A nanobody series against CpcD

The starting design was a 119-residue nanobody that sat with all three complementarity-determining regions (CDRs) against CpcD, a protein from the Terrabacteria group.

Target sequence: MPSIESPVQICCPRLPLAIYREVRAHLRQVEGVEVELLPQMSLQFDYLQSQVGGIDIRYTQAATTQSVERVGQILAYYGDRYGSWQAI

Starting nanobody: EVQLVESGGGLVQPGGSLRLSCAASGFTIILMAMSWVRQAPGKGLEWIGRIVAVGITSYNPSLQSLVTISRDNSKNTLYLQMNSLRAEDTATYYCARNSRTRSGVLDYWGQGTTVTVSS

Modelled complex:
């Protein structure tokens, strides 16, 4: 079993909640990937558009190198459309 | 056995560019977070940036405009592109693997490659 970095926590400033939910749904379809939305916990992020602080991505034993590559592809798709992801 | 081997260092003139490589063995590089760190002569370690498993990068804000981290999965290799080099960028450059579980911990290091920026 190769070691896989887990969890990976990321955010996209100003990404709407509806899009965060869409991203979560897409990522959850990848084998071995568990995804939850992170709450907005910082007073510095008191913006009207974001009640979500980010995404928490975890890999189970079912995850493979292809799972990690697919997650990256999905994130790139949304990053191109809504703004770059940042690692937390 | 995990090994990291840096290469691509050398002498470069001010204003020049250089790409460093870090060949990894014993693990698959896209599955782990990887960092670049440098140490100028007589100075402490300075973190340059990292790339996490899903391919997202983060950088030291003071270096962000000058550096780019990338990797090539087919070669299991990490890269550091440096532009607009200055004398203060003279340092030994290391690649390192971030711990899977301990935030901020670098558990495997290469031997380093030396970059000298001089006219």
């Amino acid at each position: 079993m190769p070691s896989i970095e887990s969890p990976v926590q990321i955010c996209c400033p100003r990404l709407p909640l509806a899009i965060y939910r869409e991203v979560r749904a897409h990522l959850r379809q990848v084998e071995g990937v568990e995804v939850e939305l992170l709450p907005q916990m910082s007073l510095q992020f008191d913006y009207l558009q974001s009640q979500v602080g980010g995404i928490d991505i975890r890999y189970t034993q079912a995850a493979t190198t292809q799972s990690v590559e697919r997650v990256g592809q999905i994130l790139a798709y949304y990053g191109d459309r809504y703004g770059s992801w940042q690692a937390i | 056995e995990v090994q990291l081997v840096e290469s691509g260092g050398g002498l470069v003139q001010p204003g020049g560019s250089l790409r460093l490589s870090c060949a990894a063995s014993g693990f698959t590089i896209i599955l782990m977070a990887m960092s670049w760190v440098r140490q100028a002569p007589g100075k402490g370690l300075e973190w340059i940036g990292r790339i996490v498993a899903v391919g997202i990068t983060s950088y030291n804000p003071s270096l962000q405009s000058l550096v780019t981290i990338s990797r090539d999965n087919s070669k299991n290799t990490l890269y550091l592109q440096m532009n607009s080099l200055r004398a203060e960028d003279t340092a030994t450059y290391y690649c390192a693997r971030n711990s899977r579980t301990r935030s901020g911990v670098l558990d495997y290091w290469g031997q380093g490659t030396t970059v000298t920026v001089s006219s």

Numbering runs sequentially along each chain and follows no antibody scheme. In CDR1, Ile30 lay against target helix residues Thr65 and Glu69, while Leu31, Met32 and Ala33 met the target's N-terminal loop. CDR2 reached from target Glu5 across a largely hydrophobic surface to the C-terminal residues Trp85 to Ala87, and Arg100 of CDR3 touched target Ser3 and Ile4.

All structures and effects on binding reported here were computed rather than measured. Each mutant was built from, and compared with, the best design up to that point, termed the template.

(1) Ile30 to Pro, Leu31 to Ile and Arg100 to Lys were made together. Ile30 had touched the target helix, Leu31 had bridged that helix and the N-terminal loop, and Arg100 had rested on the loop. This mutant was predicted to bind worse. It could not be placed reliably, and although proline and a β-branched neighbour might have distorted CDR1, no single replacement could be blamed.

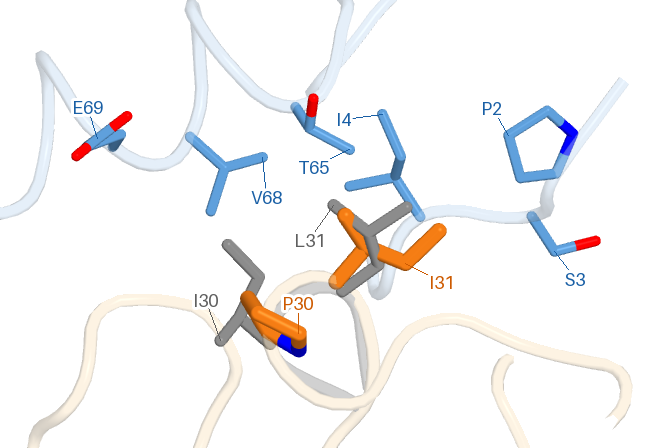
Ile30 to Pro and Leu31 to Ile near target Ile4, Thr65 and Glu69, with old side chains gray, new ones orange and target residues blue. In every panel, a dashed line is a polar contact in that particular model; the discussion ignores those that don't recur across predictions.

(2) Val54 to Thr altered a CDR2 residue that had packed against target helix residues Val71 and Leu75. The mutant was expected to bind less tightly than the template. No dependable pose emerged, but exchanging a methyl group for a hydroxyl plausibly weakened a hydrophobic contact.

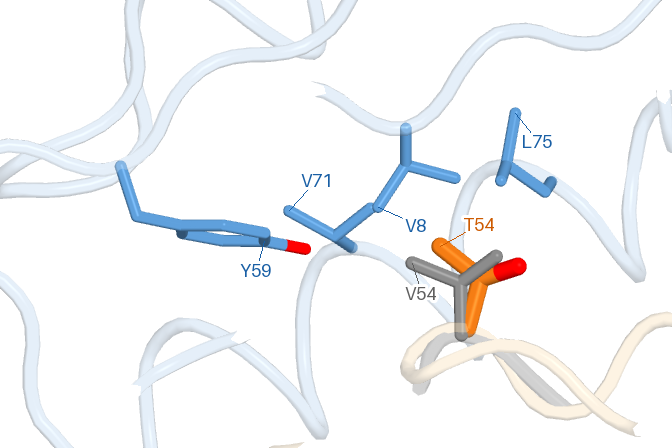
Val54 to Thr beside target Val8, Tyr59, Val71 and Leu75.

(3) Ala53 to Ser, Val54 to Thr and Asn98 to Gly were combined. Ala53 had hydrogen-bonded to target Glu5 through its backbone, Val54 had met the helix, and Asn98 in CDR3 had lacked a steady contact. In the prediction this set outperformed the template, and it was carried forward. Ser53 added a hydrogen bond to target Glu5, Thr54 kept only target Leu75, and Arg100 exchanged its contact with target Ser3 for a backbone bond to Ser6. Since Thr54 alone had been unfavorable, the gain probably involved the serine hydroxyl, a CDR3 made more flexible by glycine, or both.

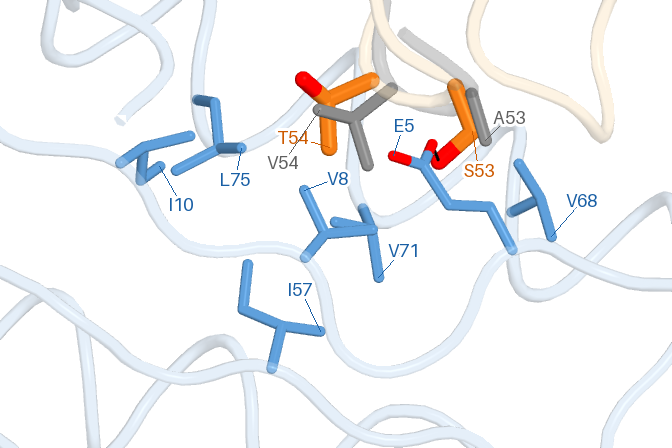
Ala53 to Ser and Val54 to Thr near target Glu5, Val8, Val71 and Leu75.

(4) Thr54 to Trp enlarged the residue lying against target Leu75. The replacement greatly impaired predicted binding. The complex was not modelled with confidence, though the indole may have been too large for the space beside the helix.

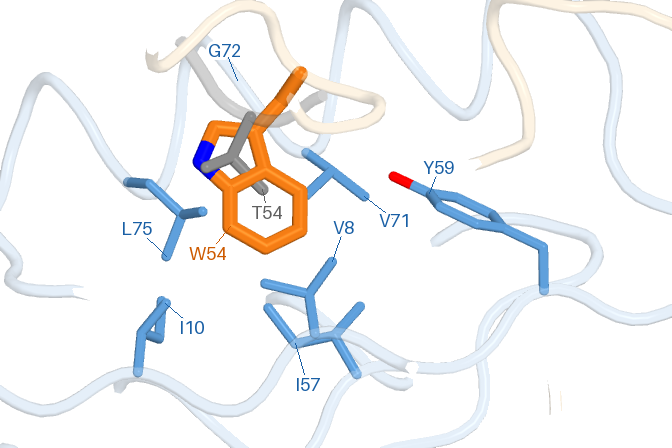
Thr54 to Trp among target Val8, Ile10, Val71 and Leu75.

(5) Met32 to Tyr, Val52 to Leu and Ser53 to Thr changed residues that had touched, respectively, target Ser3 and Ile4, Val8 and Ala87, and Glu5. Binding was computed to be far worse, and no reliable arrangement was found. Each replacement added bulk near the target's N-terminal segment, so crowding was possible, but their effects could not be separated here.

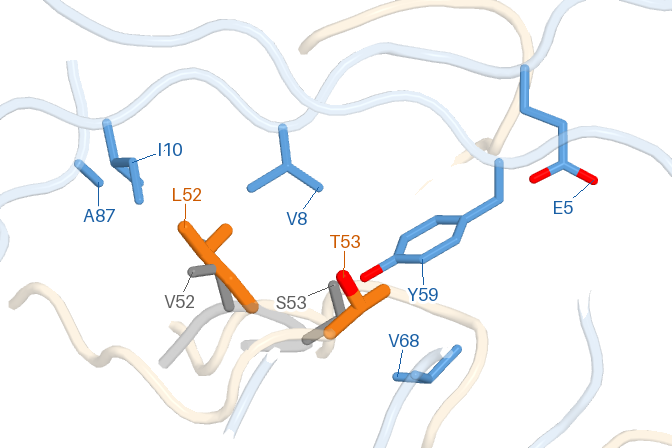
Val52 to Leu and Ser53 to Thr near target Glu5, Val8 and Ala87.

(6) Val52 to Leu was made alone, at the CDR2 position between target Val8 and Ala87. The mutant was expected to bind far more tightly than the template, which it replaced. Leu52 touched only target Ala87, which binder Ile56 relinquished, and Arg100 regained target Ser3. These contacts did not explain so large a gain. The result did suggest that Tyr32, Thr53 or both had burdened the preceding mutant.

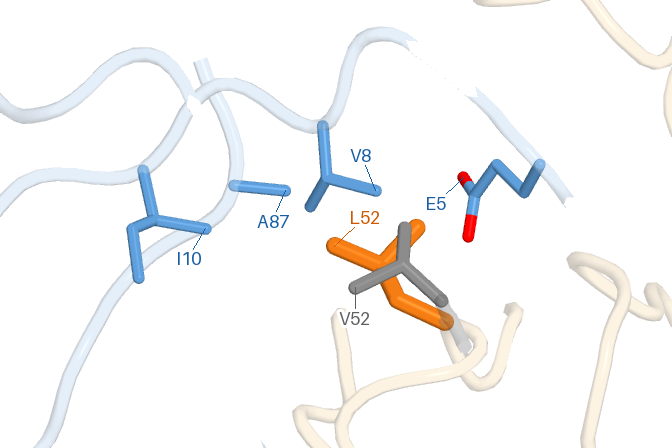
Val52 to Leu with target Glu5, Val8, Ile10 and Ala87.

(7) Leu31 to Ile was paired with Ser53 to Leu. Leu31 had nestled among target Pro2, Ile4, Thr65 and Val68, and both binder residues had hydrogen-bonded to target Glu5. The pair fell far below the template in predicted binding and gave no trustworthy pose. Leucine could not supply the serine's hydroxyl, and isoleucine may have fitted position 31 poorly, but neither was tested alone.

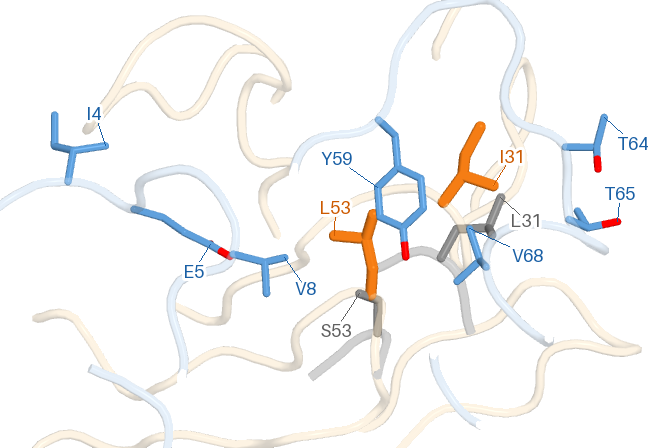
Leu31 to Ile and Ser53 to Leu near target Ile4, Glu5, Thr65 and Val68.

(8) Leu52 to His and Thr54 to Tyr put rings at positions that had touched target Ala87 and Leu75, respectively. Together they severely impaired modelled binding. His52 hydrogen-bonded to target Glu5 and Tyr54 spread over target Val8, Ile10 and Leu75, while binder Ile56 lost its hold on Ile10. The new contacts apparently did not compensate for the aliphatic packing they displaced.

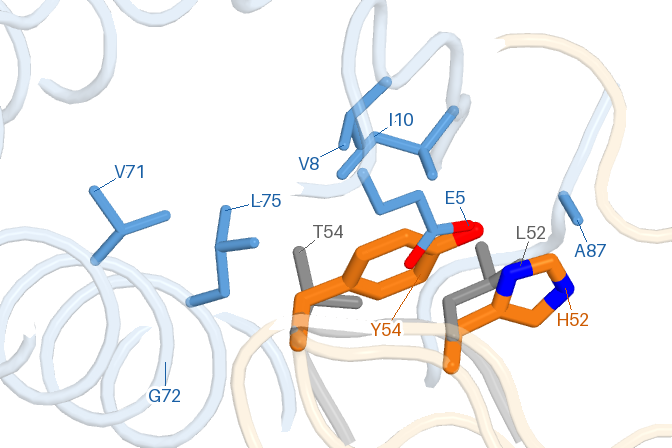
Leu52 to His and Thr54 to Tyr with target Glu5, Val8, Ile10 and Leu75.

(9) Ser58 to Tyr changed a CDR2 residue that had only grazed target Ala87. This mutant was predicted to bind far worse. Tyr58 found no lasting partner, and binder Leu52 lost contact with target Ala87, suggesting that a large ring at the rim disturbed the neighbouring packing.

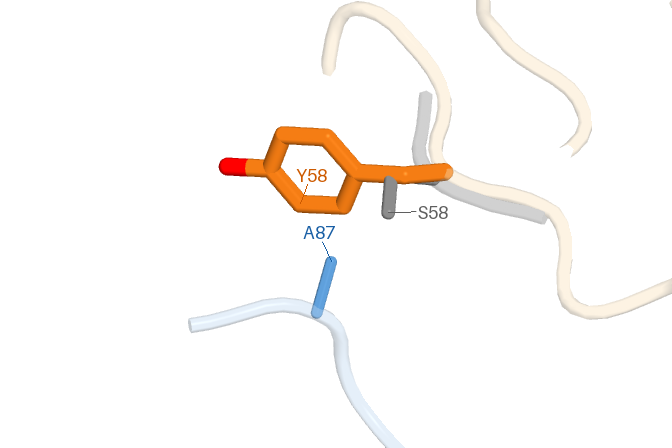
Ser58 to Tyr beside target Ala87.

(10) Ala33 to His and Leu52 to Tyr replaced residues that had brushed target Glu5 and rested on target Ala87, respectively. The mutant was expected to bind much more weakly than the template. Its position on the target was uncertain, but two rings may have exceeded the room available.

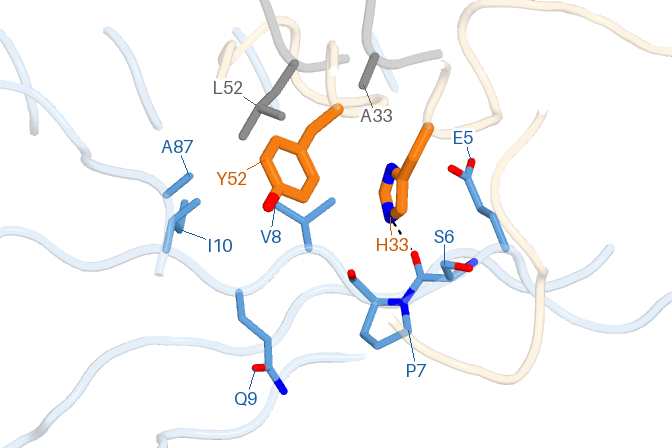
Ala33 to His and Leu52 to Tyr near target Glu5, Val8 and Ala87.

(11) Met32 to His was combined with Thr54 to Val. Met32 had lain on target Ser3 and Ile4, and Thr54 on target Leu75. In the calculation this pair underperformed the template by a wide margin, without a well-defined pose. Valine had been preferred to threonine in the starting design, so histidine was the likelier cause, although the background had since changed.

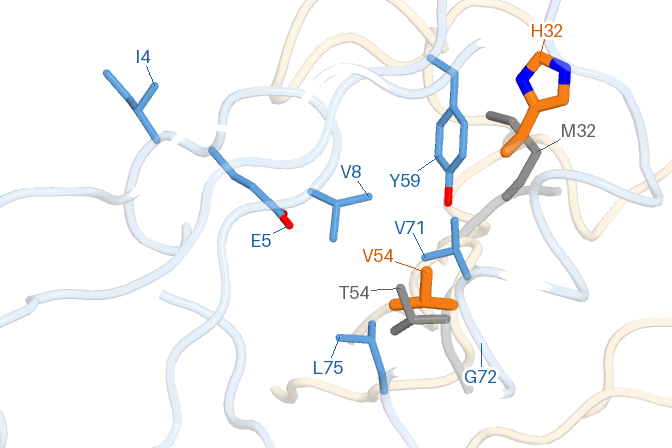
Met32 to His and Thr54 to Val near target Ile4, Glu5, Val71 and Leu75.

(12) Ile56 to Val was paired with Gly104 to Arg. Ile56 had packed against target Ile10, Trp85 and Gln86, whereas Gly104 in CDR3 had made no consistent contact. The replacements improved predicted binding, and both entered the template. Val56 retained the same partners, and Arg104 hydrogen-bonded to the backbone of target Ile88. Thr54 also gained target Val8, while Arg100 left target Ser3 and formed a further bond to the Ser6 backbone. The long arginine may have secured the target's C-terminal end, though its contribution was not isolated from that of valine.

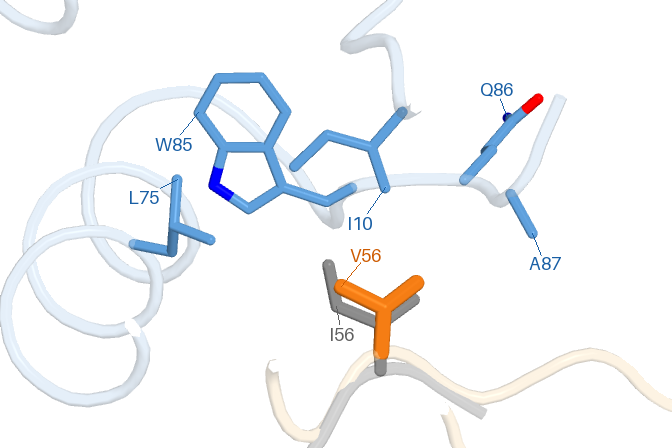
Ile56 to Val against target Ile10, Trp85 and Gln86.

(13) Ser53 to Asp changed a hydrogen-bonding partner of target Glu5. Binding was computed to be far worse. No credible pose was obtained, but replacing a hydrogen-bond donor with a carboxylate beside glutamate probably introduced repulsion.

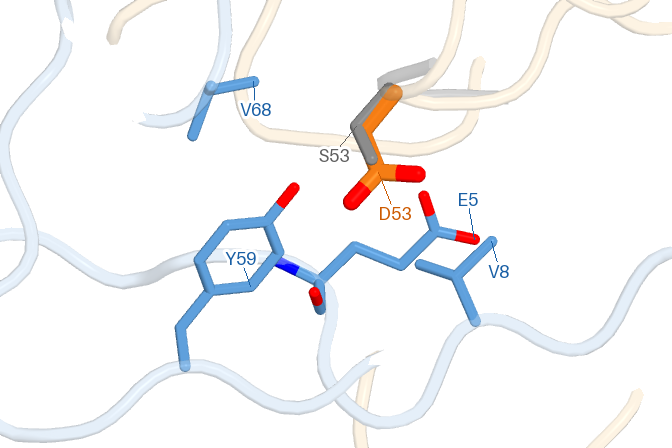
Ser53 to Asp, laid onto the template's pose, near target Glu5, Val8, Tyr59 and Val68.

(14) Ala33 to Tyr enlarged a CDR1 residue that had made only glancing contact with target Glu5. The mutant was expected to bind far less tightly than the template and could not be positioned with confidence. As with the earlier mutant containing His33, a shortage of space was a reasonable inference.

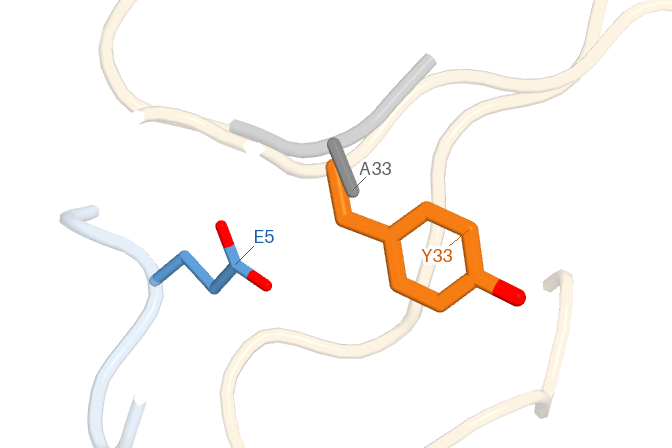
Ala33 to Tyr beside target Glu5.

(15) Thr28 to Ser, Met32 to Glu and Arg100 to Trp were introduced together. Thr28 had skimmed target Thr65, Met32 had covered target Ser3 and Ile4, and Arg100 had engaged target Ile4 and Ser6. The set ranked far below the template in predicted binding, and its pose was unresolved. A new negative charge near target Glu5 or the loss of the arginine's side-chain bond could have been responsible.

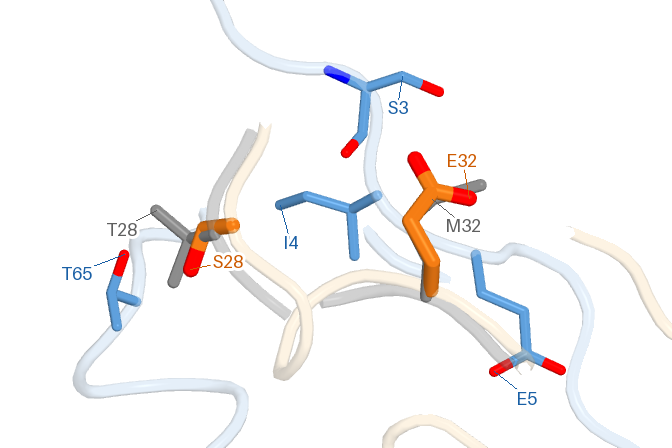
Thr28 to Ser and Met32 to Glu near target Ser3, Ile4, Glu5 and Thr65.

(16) Ser58 to Met, Arg100 to Asn and Arg104 to Phe altered the residue bordering target Ala87 and the arginines bonded to the target backbone at Ser6 and Ile88. The combination impaired modelled binding. Met58 packed against target Ala87, but Asn100 kept only the backbone-to-backbone bond with target Ser6, Phe104 made no stable contact, and Ile30 lost target Thr65. Removing the arginine side chains plausibly cost more than the new packing returned.

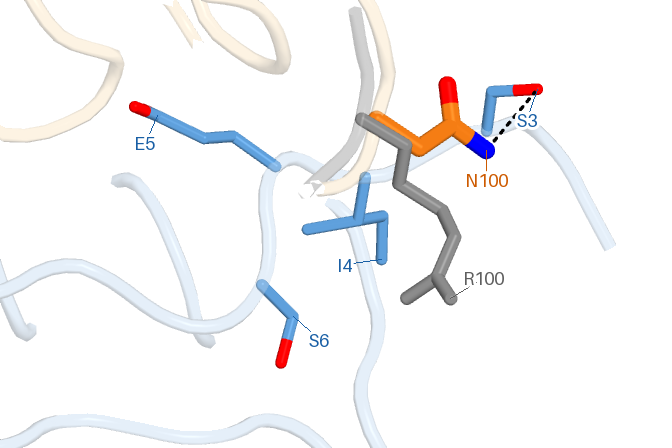
Arg100 to Asn alongside target Ser3, Ile4, Glu5 and Ser6.

(17) Met32 to Ser shortened the side chain that had lain across target Ser3 and Ile4. This mutant was predicted to bind far worse. Ser32 lost both contacts and scarcely reached target Glu5, suggesting that methionine's long, flexible, nonpolar chain was needed to cover this loop.

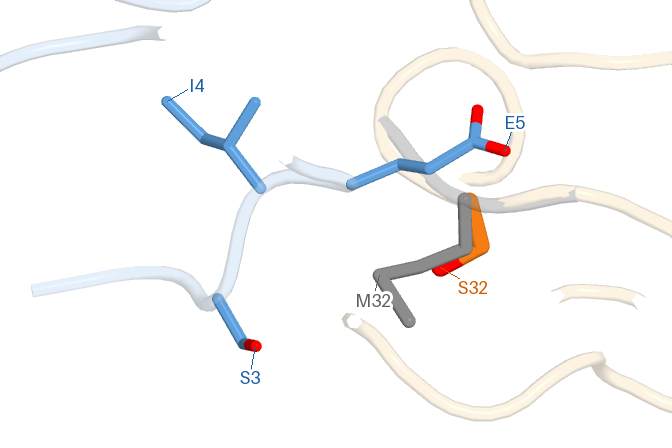
Met32 to Ser near target Ser3, Ile4 and Glu5.

The best design overall was mutant 12, which carried Val52 to Leu, Ala53 to Ser, Val54 to Thr, Ile56 to Val, Asn98 to Gly and Gly104 to Arg. It was predicted to bind far better than the starting design, with a confidently modelled interface.

Final nanobody: EVQLVESGGGLVQPGGSLRLSCAASGFTIILMAMSWVRQAPGKGLEWIGRILSTGVTSYNPSLQSLVTISRDNSKNTLYLQMNSLRAEDTATYYCARGSRTRSRVLDYWGQGTTVTVSS

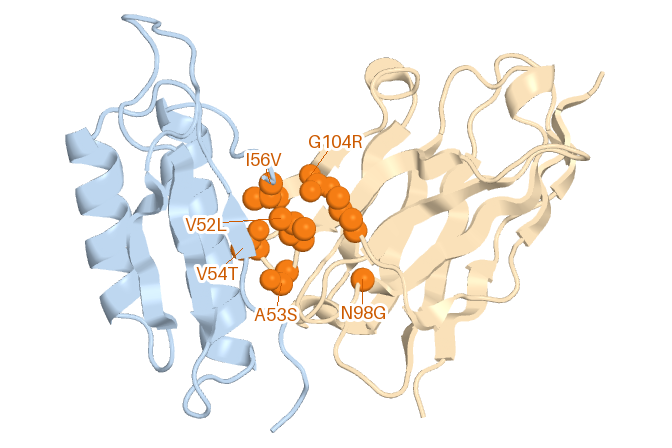
The final complex, with the target pale blue, the binder pale orange and side chains differing from the start shown as orange spheres.

Taken together, the predictions favored a binder that held both ends of the CpcD chain and covered the adjoining hydrophobic surface with modestly sized side chains. At the target's N-terminal loop and helix, the interface rested on nonpolar binder residues Ile30, Leu31 and Met32, of which only the methionine was tested alone. A small hydrogen-bond donor, Ser53, suited target Glu5. Leucine at binder position 52 gave the clearest single gain, and either valine or isoleucine at 56 reached target Ile10 and Trp85. Position 54 suited a compact β-branched residue, although threonine was never shown to help by itself. Arginines at binder positions 100 and 104 offered hydrogen bonds to the target backbone, but support for them, as for Gly98, came only from combined replacements.

The predictions argued against large rings at binder positions 33, 54 and 58, an acidic residue at 53, and shortening Met32 to serine. Mutants with rings at 32 or 52, or larger side chains at 53, also fared poorly, though mostly in combination with other changes. Additional contacts did not in themselves improve predicted binding when they came at the expense of existing ones.